Nanobody swaps against the sulfur carrier protein ThiS

The target was ThiS from a Nitrospinota bacterium, a small protein of a family that carries sulfur for thiamine synthesis.

Target sequence, possibly one domain of the protein: MKIMVNGEKKMIADGATIKKMLGEIFKSETGHMAVAVNLNFVPRSEYEAFALKEGDDVEVVSPQAGG

The site spanned strand residues such as A34, E59 and V61, the loop from N38 to F41, and helical residues including H32 and R44. The binder was a 126-residue nanobody, numbered sequentially rather than by an antibody scheme.

Starting binder: DVQLVESGGGLVQAGGSLRLSCAASGFTYSDLLMYWGRQAPGKGREWVSGIFPITGRIAYASSVKGRFTISRDNAKNTLYLQMNNLKPEDTALYYCVKVTAPDGDYWDPDDIKAYWGQGTQVTVSS

Here is the predicted structure of the unmutated complex.
Amino acid sequence: MKIMVNGEKKMIADGATIKKMLGEIFKSETGHMAVAVNLNFVPRSEYEAFALKEGDDVEVVSPQAGG
Amino acid sequence: DVQLVESGGGLVQAGGSLRLSCAASGFTYSDLLMYWGRQAPGKGREWVSGIFPITGRIAYASSVKGRFTISRDNAKNTLYLQMNNLKPEDTALYYCVKVTAPDGDYWDPDDIKAYWGQGTQVTVSS
């Protein structure tokens, strides 16, 4: 399925959760990433259960990225 | 603590323009999202436009794209919303939200904090 991640189109597995998306796109060092889906930040405890949908607008921010 | 004060609302005829301001005060380490939301009478809250400061990305809701422009003045710590070609369905309480990290390079995603303004009323008559 196709989603937007930080303004760029990405292809991820159908039915992927936030946690799966982070592993596929960012691969490592994801434990401190904050994720907003359609401008709503999702608590990290929900990453494993939050299923993404086709066309979702996802923003991922990291403490190291803001440097 | 962060305080947000909105201004610039009022009564305007359809087709008119307004410019909203959201003056932020207080100290923050990292801003993750700054956005305008609105709540129309009898409706739920909806987001209107936002800026993600770290990436620089700007987003607009489809209902306002091409009519509304978000901007900010970093020196004044102020977020703006220019609203053009206003329609009666834009009538709502407009509020700004700032989402911040509580610390610099080592913040925990679960410690993100949101600050809300009290809102400014926009009423569009035909």
């Amino acid at each position: 399925m196709k989603i937007m991640v930080n303004g760029e189109k990405k292809m991820i597995a159908d039915g992927a959760t936030i946690k799966k998306m982070l592993g596929e796109i960012f691969k490592s060092e994801t434990g401190h990433m904050a994720v907003a889906v359609n401008l709503n930040f999702v608590p990290r405890s929900e990453y494993e259960a939050f299923a993404l949908k086709e066309g979702d607008d996802v923003e991922v921010v990291s403490p190291q990225a803001g440097g | 603590d962060v305080q947000l004060v909105e201004s610039g609302g009022g009564l305007v005829q359809a087709g008119g323009s307004l410019r909203l301001s959201c003056a932020a005060s207080g100290f923050t380490y990292s801003d993750l999202l700054m956005y305008w939301g609105r709540q129309a009478p009898g409706k739920g809250r909806e987001w209107v436009s936002g800026i993600f400061p770290i990436t620089g990305r700007i987003a607009y809701a489809s209902s306002v794209k091409g009519r509304f422009t978000i901007s900010r003045d970093n020196a004044k710590n102020t977020l703006y919303l220019q609203m053009n070609n206003l329609k009666p369905e834009d009538t709502a309480l407009y509020y700004c939200v700032k989402v911040t990290a509580p610390d610099g390079d080592y913040w925990d995603p679960d410690d993100i904090k949101a600050y809300w303004g009290q809102g400014t009323q926009v009423t569009v008559s035909s």

Nothing here was made or measured, and structures and binding effects alike are computed predictions. Each step applied swaps to the best binder so far, called the reference, and was compared with it.

The first step was W107R+D110E, in CDR3, and the variant's predicted grip on the target was looser than before. W107 had rested on the target's A34, S62 and P63, while D110 formed a salt bridge and a backbone hydrogen bond with target R44. No reliable pose emerged. Replacing a broad ring with a positive charge near R44 may have hurt, as may lengthening the acid.

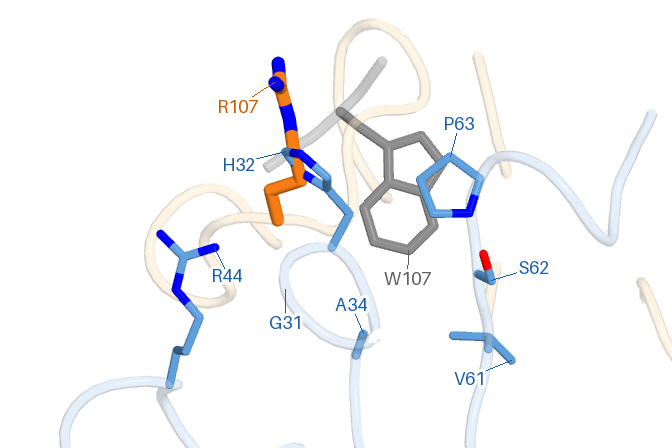
W107R laid onto the earlier pose near target A34, R44, S62 and P63, with the old side chain gray, the new one orange and target residues blue. Only one of the repeated predictions is pictured each time, with dashes for its possible hydrogen bonds; only those that persist from model to model count as bonds in the text.

In the L33V+P109D variant, the modelled bond with the target was stronger than in the reference. In CDR1, the shorter V33 kept target F41 but let go of L39. In CDR3, P109 had lain against target H32, M33 and A34, whereas D109 met P43 and R44 and hydrogen-bonded to the R44 backbone. The binder's W107 backbone also gained a bond to R44, while D110 lost its bond to that residue's backbone. An acid plausibly suited this positive patch, though neither swap was tried alone. Both were carried forward.

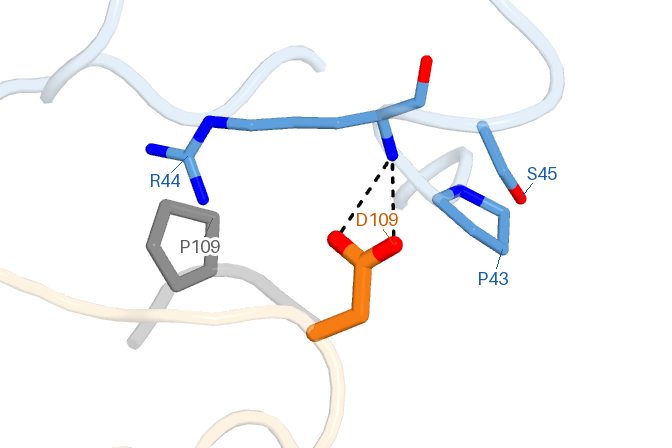
P109D beside target P43, R44 and S45, with the old binder laid onto the new pose.

For V33A+Y35F, both in CDR1, the predicted outcome was a loss of affinity. A33 hardly reached target F41. F35 still lay against target L39 but lacked the hydroxyl through which tyrosine had bonded to N40. Either loss could have accounted for the result.

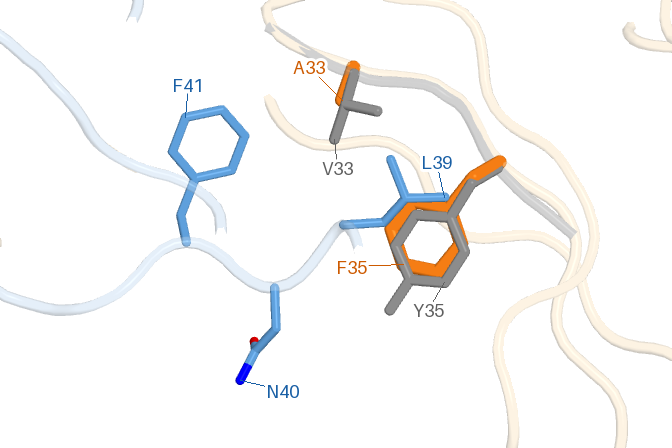
V33A+Y35F with target L39, N40 and F41.

Binding-wise, the Y35R+Y106T variant was predicted to be impaired. R35 kept the contacts with target L39 and N40 and added a hydrogen bond to the L39 backbone. T106, in CDR3, still touched target H32, and the binder's F52 picked up A36. The contacts did not explain the decline, although both swaps removed an aromatic ring.

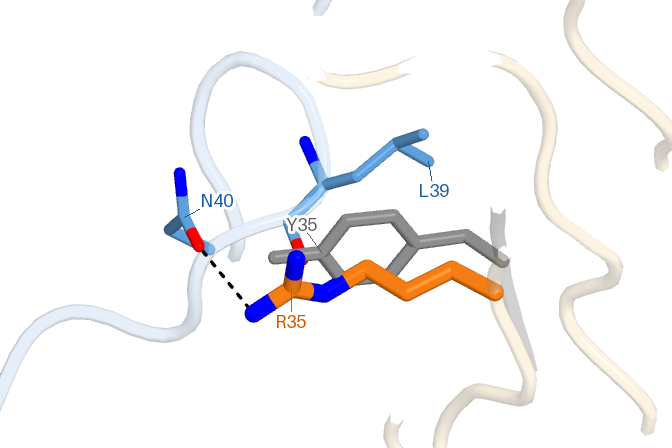
Y35R with target L39 and N40.

Compared with the reference, the binder carrying V33L+D109I showed a loss of computed affinity. L33 regained target L39. I109 leaned on target A34 and R44, but the hydrogen bonds from binder positions 109 and 107 to R44 disappeared. This suggested that polar contacts there were worth more than added hydrophobic bulk.

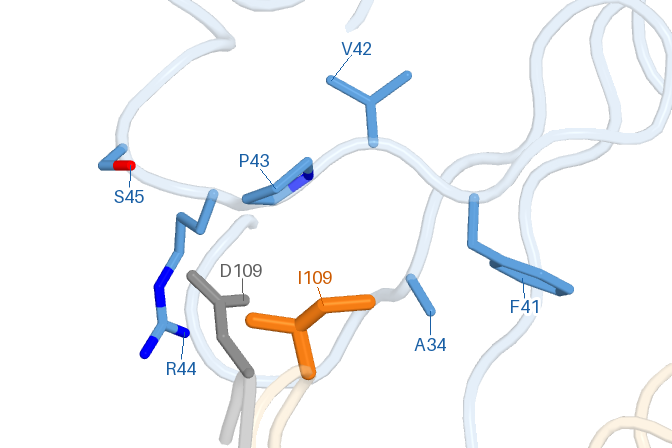
D109I among target A34, P43, R44 and S45.

The R57N+D109G variant was expected to hold the target more loosely. In CDR2, R57 had formed salt bridges with the target's D57 and E59, and neutral N57 offered hydrogen bonds to E59 and the N6 backbone instead. G109 bonded to the backbone of target M33 and left R44, as did the W107 backbone. The binder's D110 recovered its bond to the R44 backbone and F52 reached A36, but these apparently did not make up for the losses.

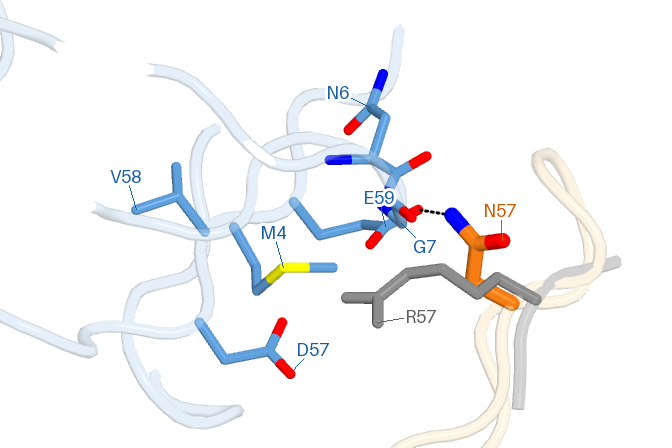
R57N near target N6, G7, D57 and E59.

With L32P, the predicted bond with the target was far weaker than in the reference. This CDR1 leucine had sat against target F41, and the variant could not be placed with confidence. Proline shortens the side chain and constrains the backbone, so it may have both removed the contact and bent the loop.

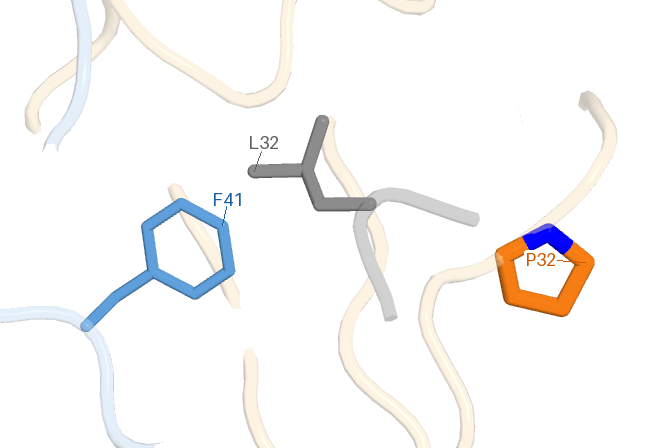
L32P laid onto the earlier pose beside target F41.

For Y106G, the prediction was a drop in affinity. The tyrosine had packed against target H32, which glycine only grazed. This lone swap showed that the tyrosine mattered, probably by covering H32 or by steadying CDR3.

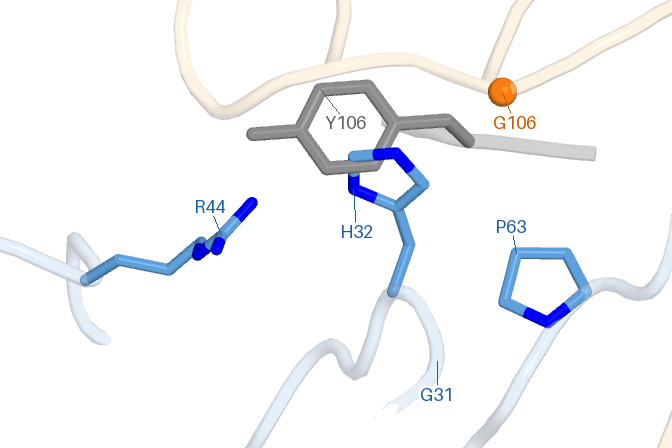
Y106G with target G31, H32, R44 and P63.

Modelled binding of the L32I+F52S variant was badly impaired. L32 had contacted target F41, and F52, in CDR2, had covered L39 and E59. The variant had no dependable pose. Serine could hardly replace a ring over a hydrophobic patch, and isoleucine branches closer to the backbone than leucine, but their effects could not be separated.

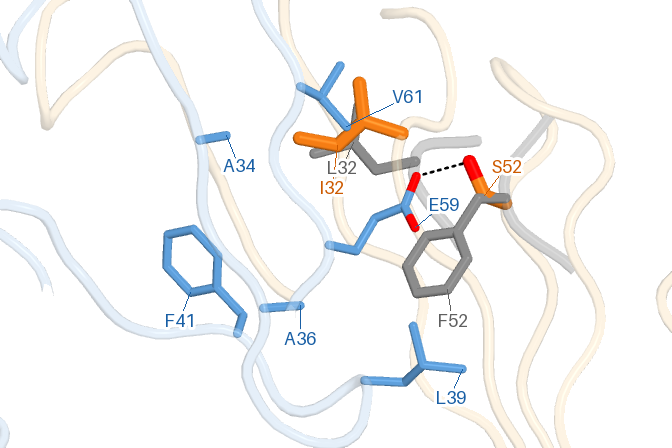
L32I+F52S near target L39, F41 and E59.

Relative to the reference, the binder carrying F52L showed a large predicted loss of affinity. Where phenylalanine had lain across target L39 and E59, leucine gave no credible complex. Hydrophobicity alone therefore seemed insufficient, and the ring's size or flatness was probably needed.

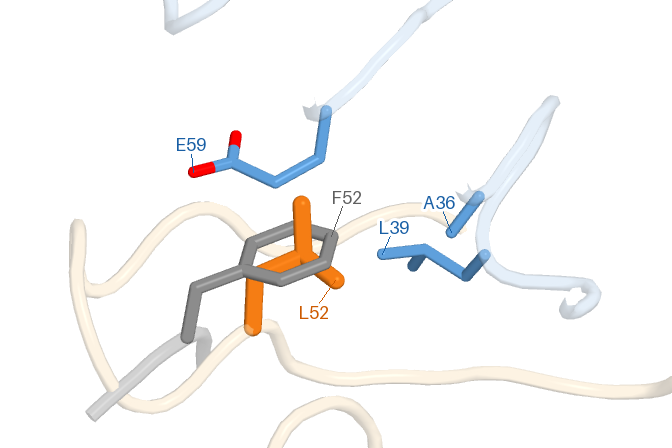
F52L with target A36, L39 and E59.

The V99W variant's computed grip was tighter than before. At the base of CDR3, valine had touched only target F41. Tryptophan kept that contact, extended over N40 and hydrogen-bonded to it. The binder's Y35 also settled against N40, and D109 gained a salt bridge with R44. A large ring with a hydrogen-bond donor seemed well matched to neighboring polar and aromatic residues, and W99 joined the reference.

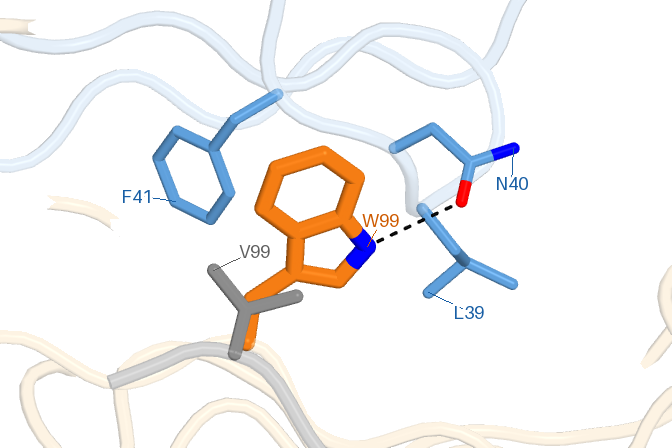
V99W with target L39, N40 and F41.

In the G50A+I54L variant, the bond with the target was predicted to be much weaker. Both CDR2 positions had barely reached the target, and now A50 pressed on L39 and L54 on V61. However, the binder's Y35 lost its contacts with target N40, and W99 lost its hydrogen bond there. The added packing may have nudged the binder away from a more valuable arrangement.

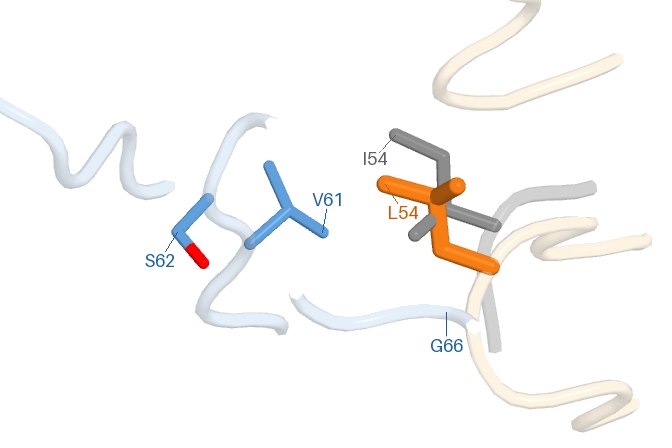
I54L near target V61, S62 and G66.

For A59P+I112L, the modelled outcome was a gain of affinity. In CDR2, A59 had only brushed target D57, whereas P59 packed against L39. In CDR3, L112 stayed on target F41 as isoleucine had. The binder's framework W47 gained contact with target D57, and F52 with A36 and F41, although D109 lost its salt bridge to R44. Closer packing around L39 and F41 was a likely cause, with neither swap isolated. Both were kept.

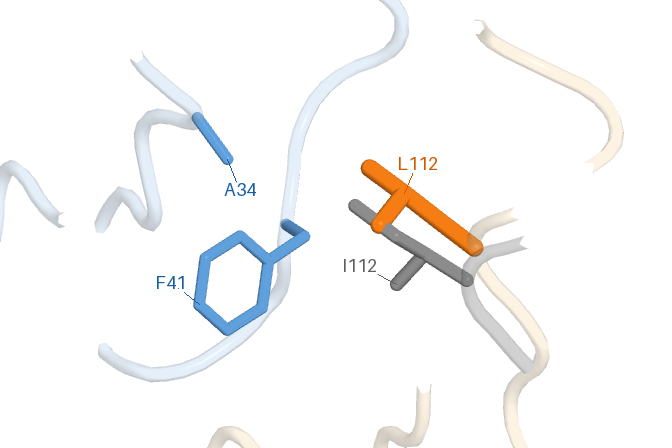
I112L with target A34 and F41.

Predicted binding of the Y106F+W107F variant was severely impaired. Y106 had rested on target H32, and W107 had spanned A34, S62 and P63 while its backbone bonded to R44. No trustworthy pose was found. Both positions stayed aromatic, so the lost hydroxyl, the smaller ring at 107, or both may have mattered.

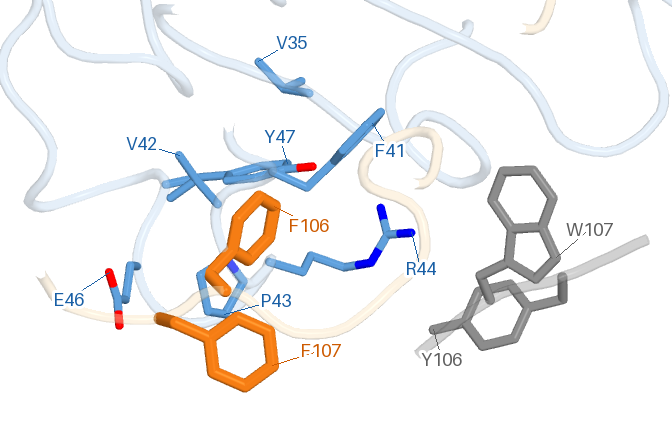
Y106F+W107F laid onto the earlier pose near target F41, P43, R44 and Y47.

Against the reference, the binder carrying Y35M showed a steep fall in computed affinity. Tyrosine had packed on target L39 and N40 and hydrogen-bonded to N40. Flexible methionine had neither ring nor hydroxyl, which may explain why its pose remained uncertain.

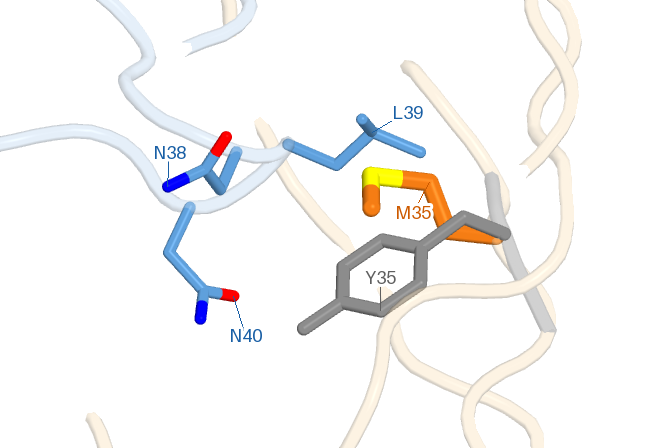
Y35M laid onto the earlier pose beside target N38, L39 and N40.

The W99L+D105M variant's expected grip was far looser than before. W99 had engaged target N40 and F41, while D105, also in CDR3, scarcely touched H32 and P63. The complex could not be modelled reliably. Leucine could not supply tryptophan's hydrogen bond, but valine had been tolerated there earlier, so leucine's shape or the loss of D105 may also have contributed.

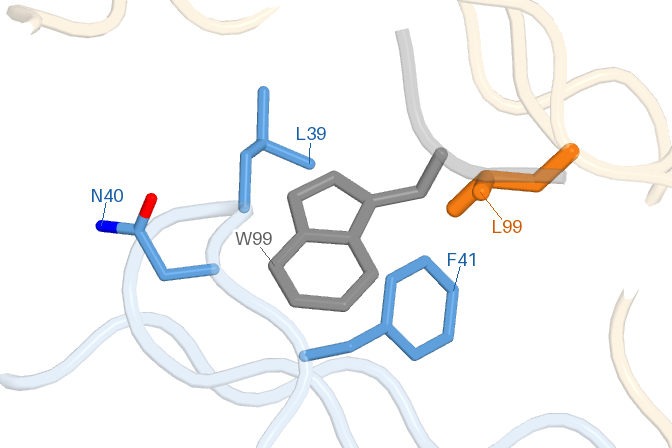
W99L with target L39, N40 and F41.

With Y35I, the modelled bond was much weaker than in the reference. The binder took a different pose, in which I35 met target F41 in place of L39 and N40. As with methionine, a nonpolar side chain seemed unable to stand in for tyrosine.

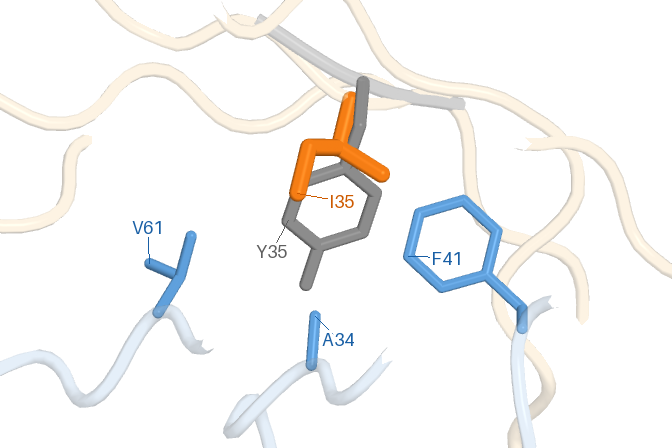
Y35I near target A34, F41 and V61, with the old binder laid onto the new pose.

The best design overall carried L33V+A59P+V99W+P109D+I112L. It was predicted to bind far better than the starting binder, with a confidently modelled interface.

Final binder: DVQLVESGGGLVQAGGSLRLSCAASGFTYSDLVMYWGRQAPGKGREWVSGIFPITGRIPYASSVKGRFTISRDNAKNTLYLQMNNLKPEDTALYYCVKWTAPDGDYWDDDDLKAYWGQGTQVTVSS

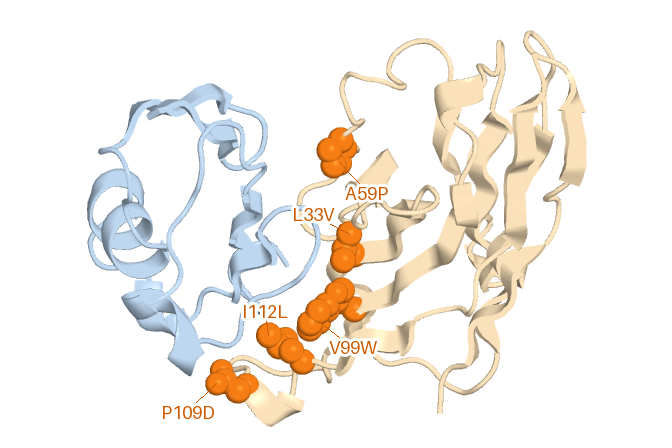
The whole final complex, with the target pale blue, the binder pale orange and side chains that differ from the start as orange spheres.

The predictions favored a binder that enclosed the target's L39, N40 and F41. Binder L32, V33 and L112 supplied aliphatic packing on F41, while W47, F52 and P59 covered L39, with an aromatic ring preferred at 52. Y35 and W99 combined rings with hydrogen bonds to target N40. Around this core, the favored design had a positive R57 facing target D57 and E59, D109 bonding to R44 and S45, and the large rings of Y106 and W107 on H32 and the A34, S62 and P63 patch.

The predictions argued against replacing Y35, putting proline at 32, shrinking F52 or stripping the side chain from 106. On the less certain evidence of paired swaps, they also disfavored replacing W107, removing the charges at 57 and 109, and adding contacts at 50 and 54 at the expense of the bonds to target N40.